# Side-chain changes in an antibody Fv modelled against a Zavarzinia HTH domain

The starting design was an antibody Fv, modelled with its heavy-chain loops and light-chain CDR-L2 against the helices and an adjoining loop of an HTH cro/C1-type domain-containing protein from Zavarzinia. All structures and binding effects described here came from a prediction model, and none was measured.

Target sequence: MSAARALFAVVTALAQARLEKGLTLEAVASRVGVSAQALDQWERRQVMPRLENLFGWARALGMTIRVTSGEDQ

Starting Fv: VH: EVQLVESGGGLVQPGGSLRLSCAASGFIFDVNPIHWVRQAPGKGLEWVASIDADDGETSYADSVKGRFTISADTSKNTAYLQMNSLRAEDTAVYYCARGLPFYDKSRGIYVFYIDYWGQGTLVTVSS VL: DIQMTQSPSSLSASVGDRVTITCRASQSISSLLAWYQQKPGKAPKLLIYSARYRQSGVPSRFSGSRSGTDFTLTISSLQPEDFATYYCQQDYSLPYTFGQGTKVEIK

Predicted complex (target, then binder):
Amino acid sequence: MSAARALFAVVTALAQARLEKGLTLEAVASRVGVSAQALDQWERRQVMPRLENLFGWARALGMTIRVTSGEDQ
Amino acid sequence: EVQLVESGGGLVQPGGSLRLSCAASGFIFDVNPIHWVRQAPGKGLEWVASIDADDGETSYADSVKGRFTISADTSKNTAYLQMNSLRAEDTAVYYCARGLPFYDKSRGIYVFYIDYWGQGTLVTVSS
Amino acid sequence: DIQMTQSPSSLSASVGDRVTITCRASQSISSLLAWYQQKPGKAPKLLIYSARYRQSGVPSRFSGSRSGTDFTLTISSLQPEDFATYYCQQDYSLPYTFGQGTKVEIK
Repeated sequence: MSAARALFAVVTALAQARLEKGLTLEAVASRVGVSAQALDQWERRQVMPRLENLFGWARALGMTIRVTSGEDQ
Repeated sequence: EVQLVESGGGLVQPGGSLRLSCAASGFIFDVNPIHWVRQAPGKGLEWVASIDADDGETSYADSVKGRFTISADTSKNTAYLQMNSLRAEDTAVYYCARGLPFYDKSRGIYVFYIDYWGQGTLVTVSS
Repeated sequence: DIQMTQSPSSLSASVGDRVTITCRASQSISSLLAWYQQKPGKAPKLLIYSARYRQSGVPSRFSGSRSGTDFTLTISSLQPEDFATYYCQQDYSLPYTFGQGTKVEIK
């Protein structure tokens, strides 16, 4: 899996969590502190969120982003 | 904004060839698959081919296998459909479309739904 | 290959009517079905993905639901701009397959 594909896996998980929780773009965007349009652009892969917004997006959904050791298992 | 612009359609005789282009902008091209879907005049939609721009994996409908080749040039954000040995039944408007990922938990894989379509380019195969 | 059987093939309705279009998959596709609207001379437009999620910018009068392999698109109050042909499509596995379409006309 390329680095670009791995990056979009995080975006997919966050976008899908919003849908599964039944939350609107407006509700989640408000929790992050951005416009609903900005959140929509992230979910549509038009732009990537800045790093601080990526963490805020996860927190708005009750999720945490963690860094772990790579594939040396 | 997301844009997909098809070009290269036209009139061609049976047995001829055409190359369609799909120029993409407004999104991150490398990781979203591109699909070609066609619609014969007055008819429904038929999936033709797909390419995953990340690893170059391609797939084709049985009706076009061996005759059509899908490719992508990530440096130009463009996908192509090379159509050879064209037949009258290939007459259609050809749309390019992009896929967005959705995770299918039951199979543990990503699937890709089409969220945006270009405006299409007409291919007419007539003697 | 997964066949998508769409019904009705056409319907006539008045502005304000509730319209229901159905699509049946020939096997389980989970919820992996999309609905598209296509107006004459235009490209298809995504309305609903994964059976029930409305694409951003799509009016709330459009909704989707699933019962087993039966999928439904509902327009709660038909508007003049809703004249179109509607297609379902499974994105569960290749080859991707579409229903044959439902043409919605105003009386």

Binder residues are prefixed VH or VL and numbered sequentially along each chain. CDR-H1 covered target A4, F8 and M48, while acidic residues of CDR-H2 met target R5. CDR-H3 ran along the helix bearing target T12, Q16 and E20 and also reached target R44 and R45. The light chain laid tyrosines against target L19. Each round was compared with the parent, meaning the best design up to that point.

## 1. VH G26→H / VH Y110→L / VL S56→Y

VH G26 grazed target Q46, VH Y110 rested on target T12, and VL S56 hydrogen-bonded to target D40 and R44. The variant was predicted to bind less strongly, and the parent was kept.

The histidine added little, and the leucine hardly reached target T12. The new tyrosine lay against target L25 and D40 without the serine's hydrogen bonds. These losses apparently outweighed a new salt bridge from VH E1 to target R44.

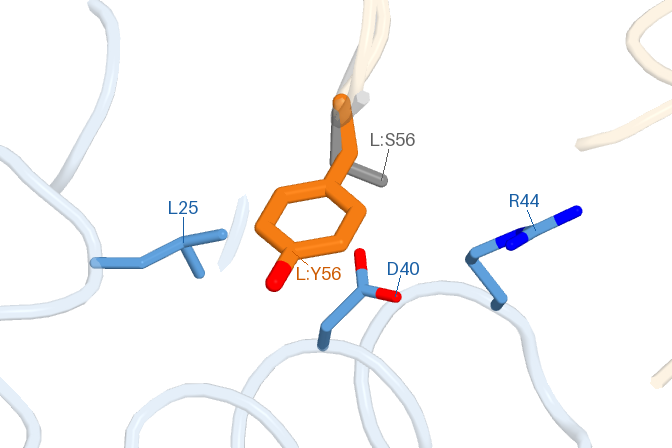
VL S56→Y beside target L25, D40 and R44, with the old side chain gray, the new one orange and target residues blue. Only one of the repeated predictions is pictured each time, with dashes for its possible hydrogen bonds; some don't hold up in repeat predictions, and the text doesn't count them.

## 2. VH I28→N / VH L100→A / VL Y53→R

VH I28 sat against target F8 and M48 and made a backbone hydrogen bond with target R45. VH L100 touched that same arginine, and VL Y53 covered target L19. Per the model, these swaps probably impaired recognition severely, and they were discarded.

The variant could not be placed reliably, so its contacts were unknown. Stripping hydrophobic surface from several patches at once was a plausible cause.

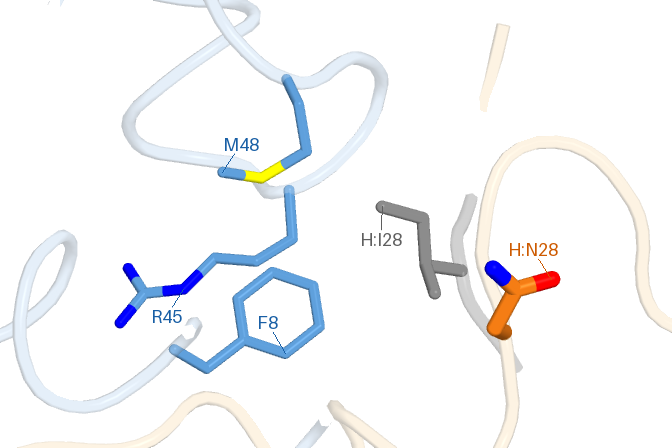
VH I28→N, laid onto the parent's pose, with target F8, R45 and M48.

## 3. VH N32→V / VH F102→W / VL Q55→E

VH N32 and VL Q55 only brushed target R45 and R44, respectively, and VH F102 lay on target Q16. I'd call this set a predicted winner for binding, and it became the parent.

The valine settled against target R45, and the larger tryptophan ring spanned target Q16 and L19. VL E55 and the unchanged VH D115 both formed salt bridges with target R44, while VL S56 lost its hydrogen bonds to target D40 and the R44 backbone. Broader packing and better charge pairing may both have helped.

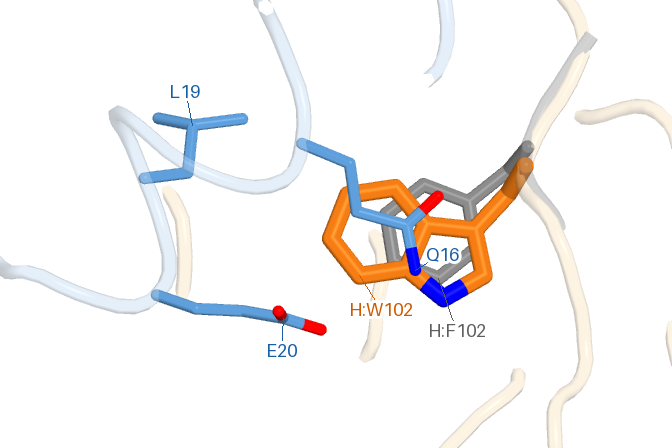
VH F102→W with target Q16, L19 and E20.

## 4. VH W102→L / VH K105→P / VH Y110→S

VH W102 covered target Q16 and L19, VH K105 paired with target E20, and VH Y110 touched target T12. In the modelled complex, the combination reduced affinity and was dropped.

The leucine scarcely reached target Q16, and neither proline nor serine held a contact. CDR-H3 had probably given up too much of its grip on the helix.

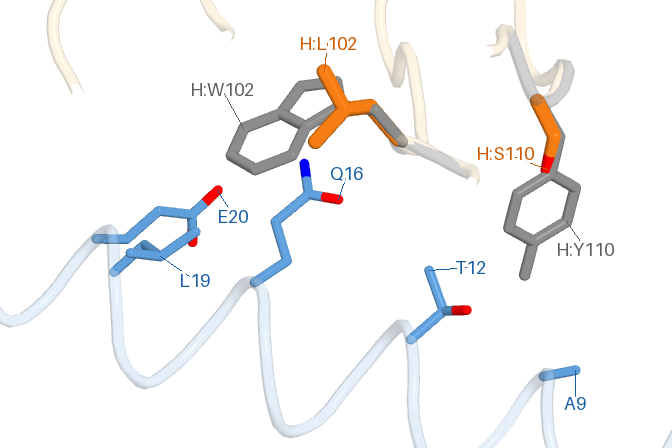
VH W102→L / VH Y110→S with target A9, T12, Q16, L19 and E20.

## 5. VH V31→F / VH D52→L / VL E55→Q

VH V31 contacted target A4, F8 and R45, with a backbone hydrogen bond to target R5. VH D52 and VL E55 formed salt bridges with target R5 and R44, respectively. The variant was expected to bind about as strongly, so the parent stayed.

Those salt bridges disappeared, as did that of VH D115. However, VH D55 took over at target R5, and the phenylalanine lay against target A4, F8 and M48. Such compensation may explain the tolerance.

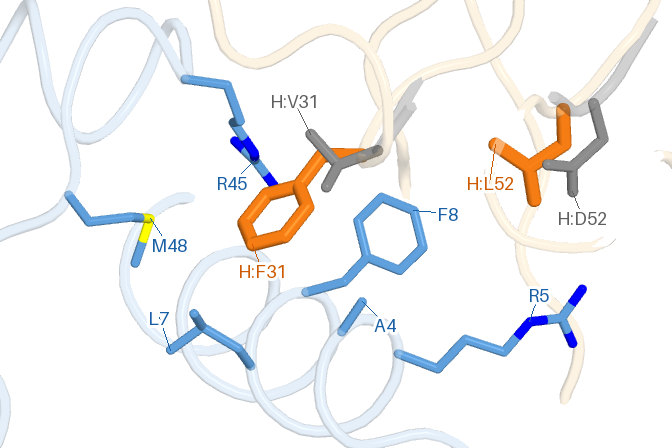
VH V31→F / VH D52→L with target A4, R5, L7, F8, R45 and M48.

## 6. VH Y110→T / VL Y53→N

These tyrosines rested on target T12 and L19, respectively. Per the model, replacing them probably impaired recognition, and the parent was retained.

The asparagine still touched target L19, but the threonine made no lasting contact. Its short side chain seemed unable to reach target T12, although the lost VL ring may also have mattered.

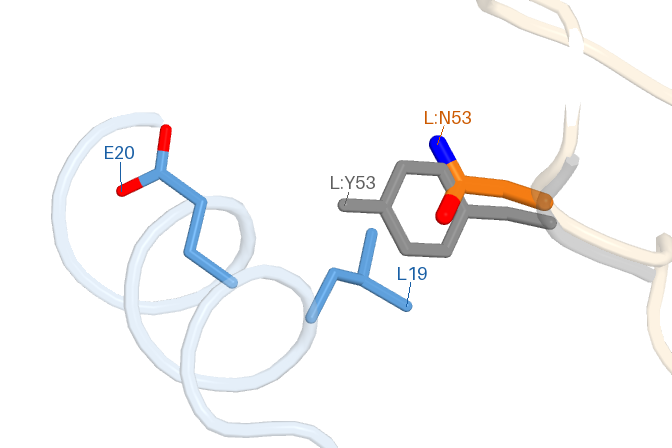
VL Y53→N with target L19 and E20.

## 7. VH D54→S / VH Y103→E / VH Y110→L

VH D54 hydrogen-bonded to target S2 and leaned on target R5. VH Y103 made a backbone hydrogen bond to target Q16, and VH Y110 lay on target T12. I'd count this set a predicted loser for binding, and it went no further.

The serine hydrogen-bonded to target R5 instead of S2, and the glutamate preserved the backbone bond. The leucine again fell short of firm contact, and VH V31 lost its hold on target A4 and R5. Looser contact along the helix was the likely cost.

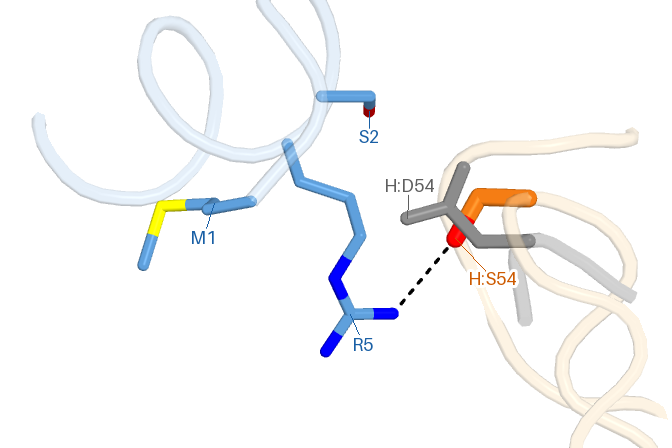
VH D54→S with target M1, S2 and R5.

## 8. VH P101→D / VH W102→N / VL S56→D

VH P101 nestled against target T12 and R45, VH W102 spanned target Q16 and L19, and VL S56 skimmed target D40 and R44. For the complex, these swaps brought a large predicted fall in affinity and were rejected.

VH D101 hydrogen-bonded to target T12 and paired with target R45. VL D56 paired with target R44 but came close to the like-charged target D40, and the asparagine left target L19. The new salt bridges apparently could not offset the repulsion and lost packing.

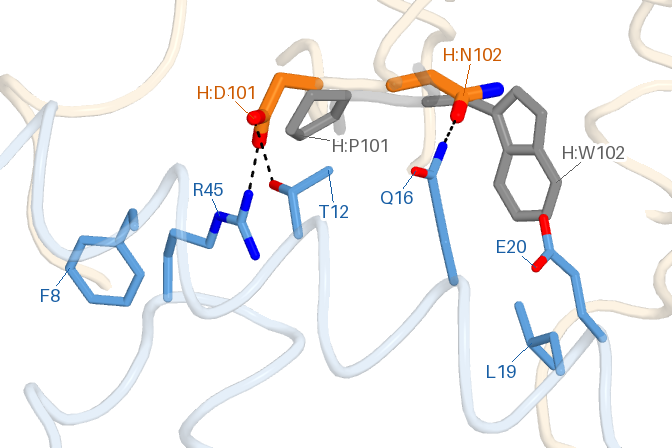
VH P101→D / VH W102→N with target F8, T12, Q16, L19, E20 and R45.

## 9. VH W102→R / VL Y49→G / VL E55→Y

VH W102 and the framework residue VL Y49 both bordered target L19, and VL E55 paired with target R44. The variant was computed to bind far less strongly, leaving the parent in place.

The arginine made only glancing contact with target T12 and Q16, and neither new VL residue engaged the target. The pose shifted, bringing VH V32 and VH P101 onto target F8. Dismantling the aromatic cover of target L19 may have let the Fv slide.

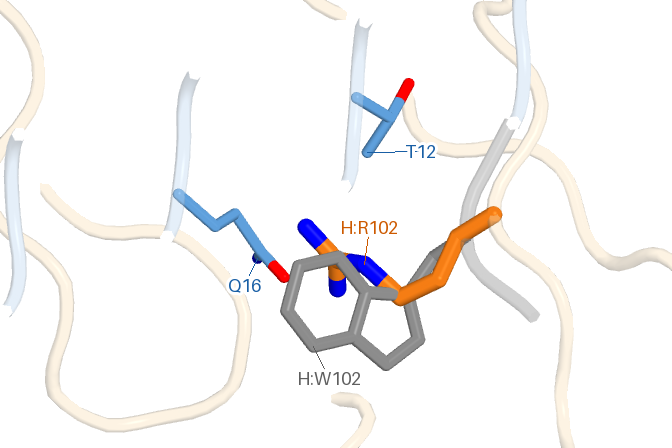
VH W102→R with target T12 and Q16, the parent laid onto the new pose.

## 10. VH W102→Y / VH Y110→F / VL E55→Q

The original residues contacted target Q16 and L19, target T12, and target R44, respectively. Per the model, the swaps probably impaired recognition greatly, and none was kept.

No trustworthy pose emerged to explain the result. Since VL E55→Q had been tolerated in round 5, albeit with different partners, suspicion fell on the aromatic swaps, conservative as they looked.

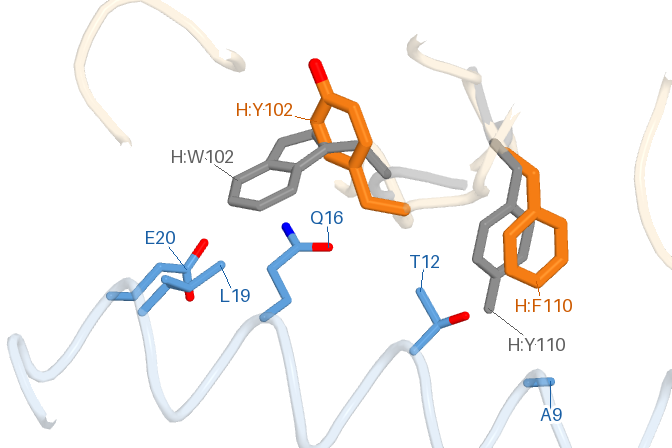
VH Y110→F / VH W102→Y, laid onto the parent's pose, with target A9, T12, Q16, L19 and E20.

## 11. VH D30→E / VH G108→R / VL R54→L

VH D30 made a backbone hydrogen bond to target R5, while the other positions had no persistent contact. I'd call the trio a predicted gain for binding, and it became the parent.

The glutamate kept the backbone bond, and the arginine and leucine stayed clear of the target. The contacts did not explain the gain.

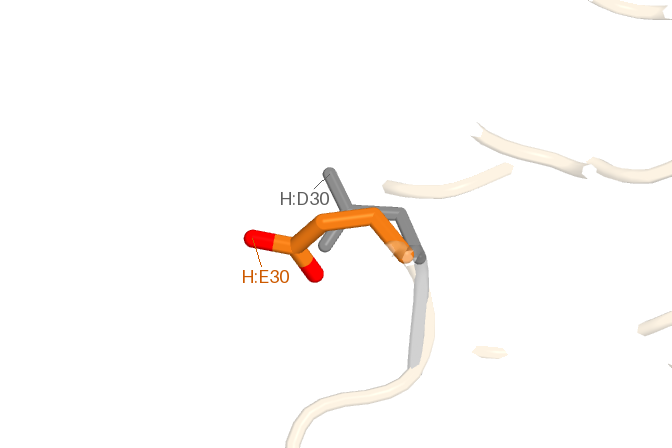
VH D30→E, with no target residue near enough to be drawn.

## 12. VH W102→Y / VH D115→Q

VH W102 lay across target Q16 and L19, and VH D115 formed a salt bridge with target R44. In the modelled complex, this pair sharply reduced affinity and was set aside.

The tyrosine reached target Q16 but not L19, and the glutamine merely brushed target R44. CDR-H1 also lost backbone hydrogen bonds to target R5 and Q46. Because the salt bridge had vanished without net cost in round 5, the smaller ring was the likelier cause, though it was not isolated.

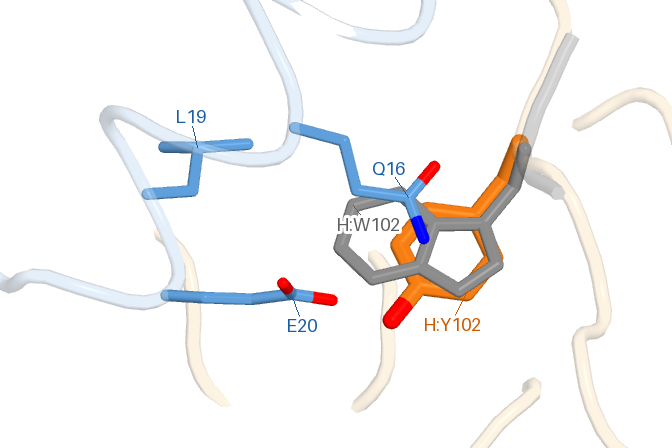
VH W102→Y with target Q16, L19 and E20.

## 13. VH P33→S / VL D91→F

Neither original residue was in steady contact with the target. The variant was predicted to bind more strongly and was carried forward as the parent.

The new residues also stayed off the target, and a few contacts elsewhere faded, including that of VH L100 with target R45. An effect on loop shape or VH–VL packing was conceivable, but the interface offered no explanation.

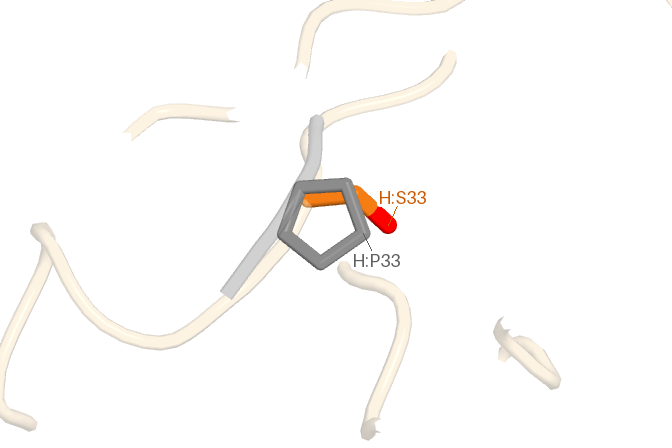
VH P33→S, with no target residue within drawing range.

## 14. VH L100→F / VH W102→F / VL Y53→V

VH L100 lightly touched target E43, R44 and R45. VH W102 covered target Q16 and L19, and VL Y53 also met that leucine. Per the model, recognition probably suffered badly, so the parent stood.

VH F100 only grazed target R45, and the valine still touched target L19. VH F102, like the tyrosine before it, contacted target Q16 alone, again suggesting that tryptophan's extra reach mattered.

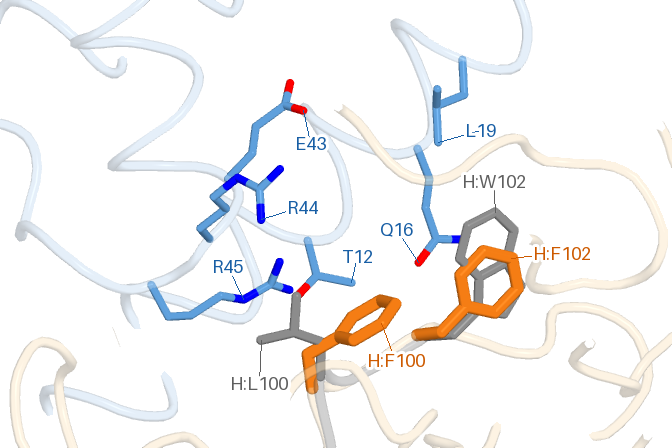
VH W102→F / VH L100→F with target T12, Q16, L19, E43, R44 and R45.

## 15. VH F27→L / VH R98→K

VH F27 rested on target Q46. VH R98 hydrogen-bonded to the backbone of target R44 while lying near its positive charge. I'd call the pair neutral for predicted binding, and the parent was unchanged.

The lysine kept the hydrogen bond without the close approach of like charges. The leucine touched target Q46 only lightly, but VH I28 moved against it and VH L100 closed on target R44 and R45. Small gains and losses seemed to cancel.

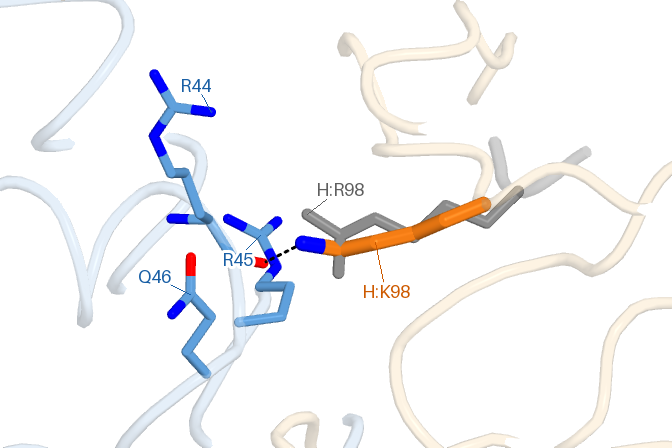
VH R98→K with target R44, R45 and Q46.

## 16. VH F27→L / VH D115→L / VL Y53→R

VH F27 contacted target Q46, VH D115 paired with target R44, and VL Y53 lay on target L19. For the complex, the set was predicted to reduce affinity and was not adopted.

VH L27 behaved as before, and VH L115 replaced charge pairing with plain packing. The arginine lay against target L19 and hydrogen-bonded to its backbone, but VH W102 lost contact with that residue. This loss or the missing salt bridge could have been responsible.

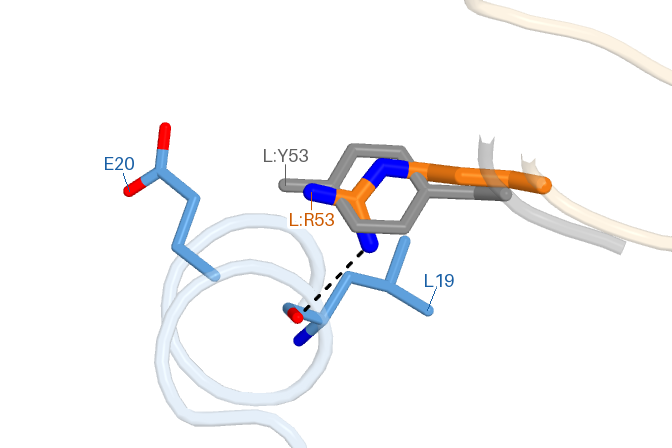
VL Y53→R with target L19 and E20.

## 17. VH Y103→V / VH F112→L / VL S56→A

VH Y103 made a backbone hydrogen bond to target Q16. VH F112 was marginally in touch with target R5, as was VL S56 with target D40 and R44. The variant was expected to bind much less strongly and was abandoned.

The valine kept the backbone bond and, along with VH W102, met target T12, which VH Y110 vacated. The leucine lost contact, and the alanine only skimmed target R44. These modest changes hardly explained so large a drop, though the removed rings may have braced CDR-H3.

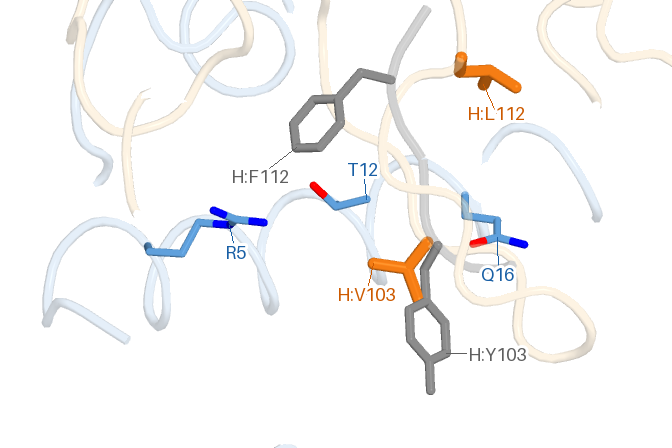
VH Y103→V / VH F112→L with target R5, T12 and Q16.

## 18. VH W102→L / VH Y110→S / VL P95→Y

VH W102 spanned target Q16 and L19, VH Y110 rested on target T12, and VL P95 made no regular contact. Per the model, the swaps probably impaired recognition, and the parent was kept.

The leucine touched only target Q16, while the serine and the new tyrosine held no contact. As in round 4, the shorter CDR-H3 side chains probably left too much of the helix uncovered.

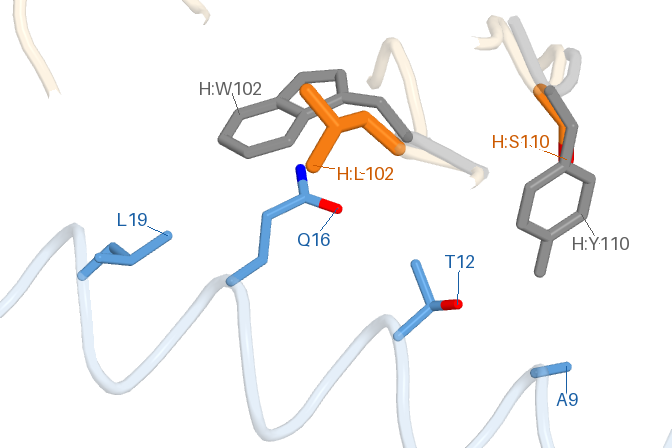
VH W102→L / VH Y110→S with target A9, T12, Q16 and L19.

## The final design and what the target favors

The best design was that of round 13, which had a confidently modelled interface and was predicted to bind far better than the start. It carried VH D30→E / N32→V / P33→S / F102→W / G108→R and VL R54→L / Q55→E / D91→F.

Final Fv: VH: EVQLVESGGGLVQPGGSLRLSCAASGFIFEVVSIHWVRQAPGKGLEWVASIDADDGETSYADSVKGRFTISADTSKNTAYLQMNSLRAEDTAVYYCARGLPWYDKSRRIYVFYIDYWGQGTLVTVSS VL: DIQMTQSPSSLSASVGDRVTITCRASQSISSLLAWYQQKPGKAPKLLIYSARYLESGVPSRFSGSRSGTDFTLTISSLQPEDFATYYCQQFYSLPYTFGQGTKVEIK

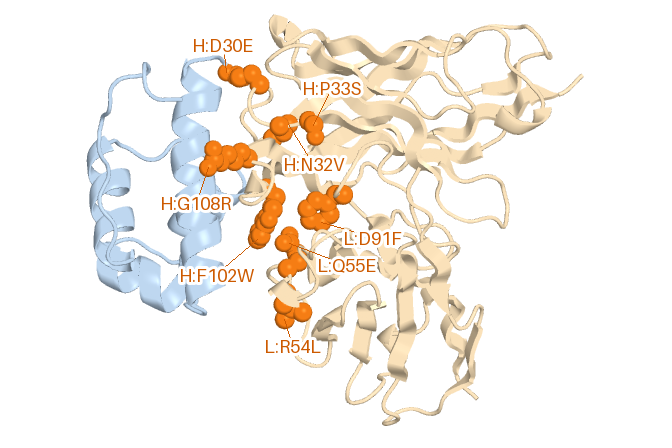
The final complex, with the target pale blue, the binder pale orange and side chains that differ from the start as orange spheres.

The predictions favored broad aromatic cover of the target helix. This meant tryptophan at VH 102 spanning target Q16 and L19, tyrosine at VH 110 on target T12, and tyrosines at VL 49 and 53 around target L19. Every variant that replaced VH W102, VH Y110 or VL Y53 fared worse, although always alongside other swaps. VH K105 supplied a positive partner for target E20.

Elsewhere, the preferred designs had hydrophobic residues at VH 28 and 31 over target F8. They placed acids at VH 52 and 54 near target R5, and at VH 115 and VL 55 near target R44, though individual salt bridges appeared replaceable. The gains that accompanied swaps away from the interface remained unexplained.

The modelled outcomes argued against shrinking the CDR-H3 aromatics, trading hydrophobic packing for polar contacts, or, more tentatively, putting an acid at VL 56 beside target D40.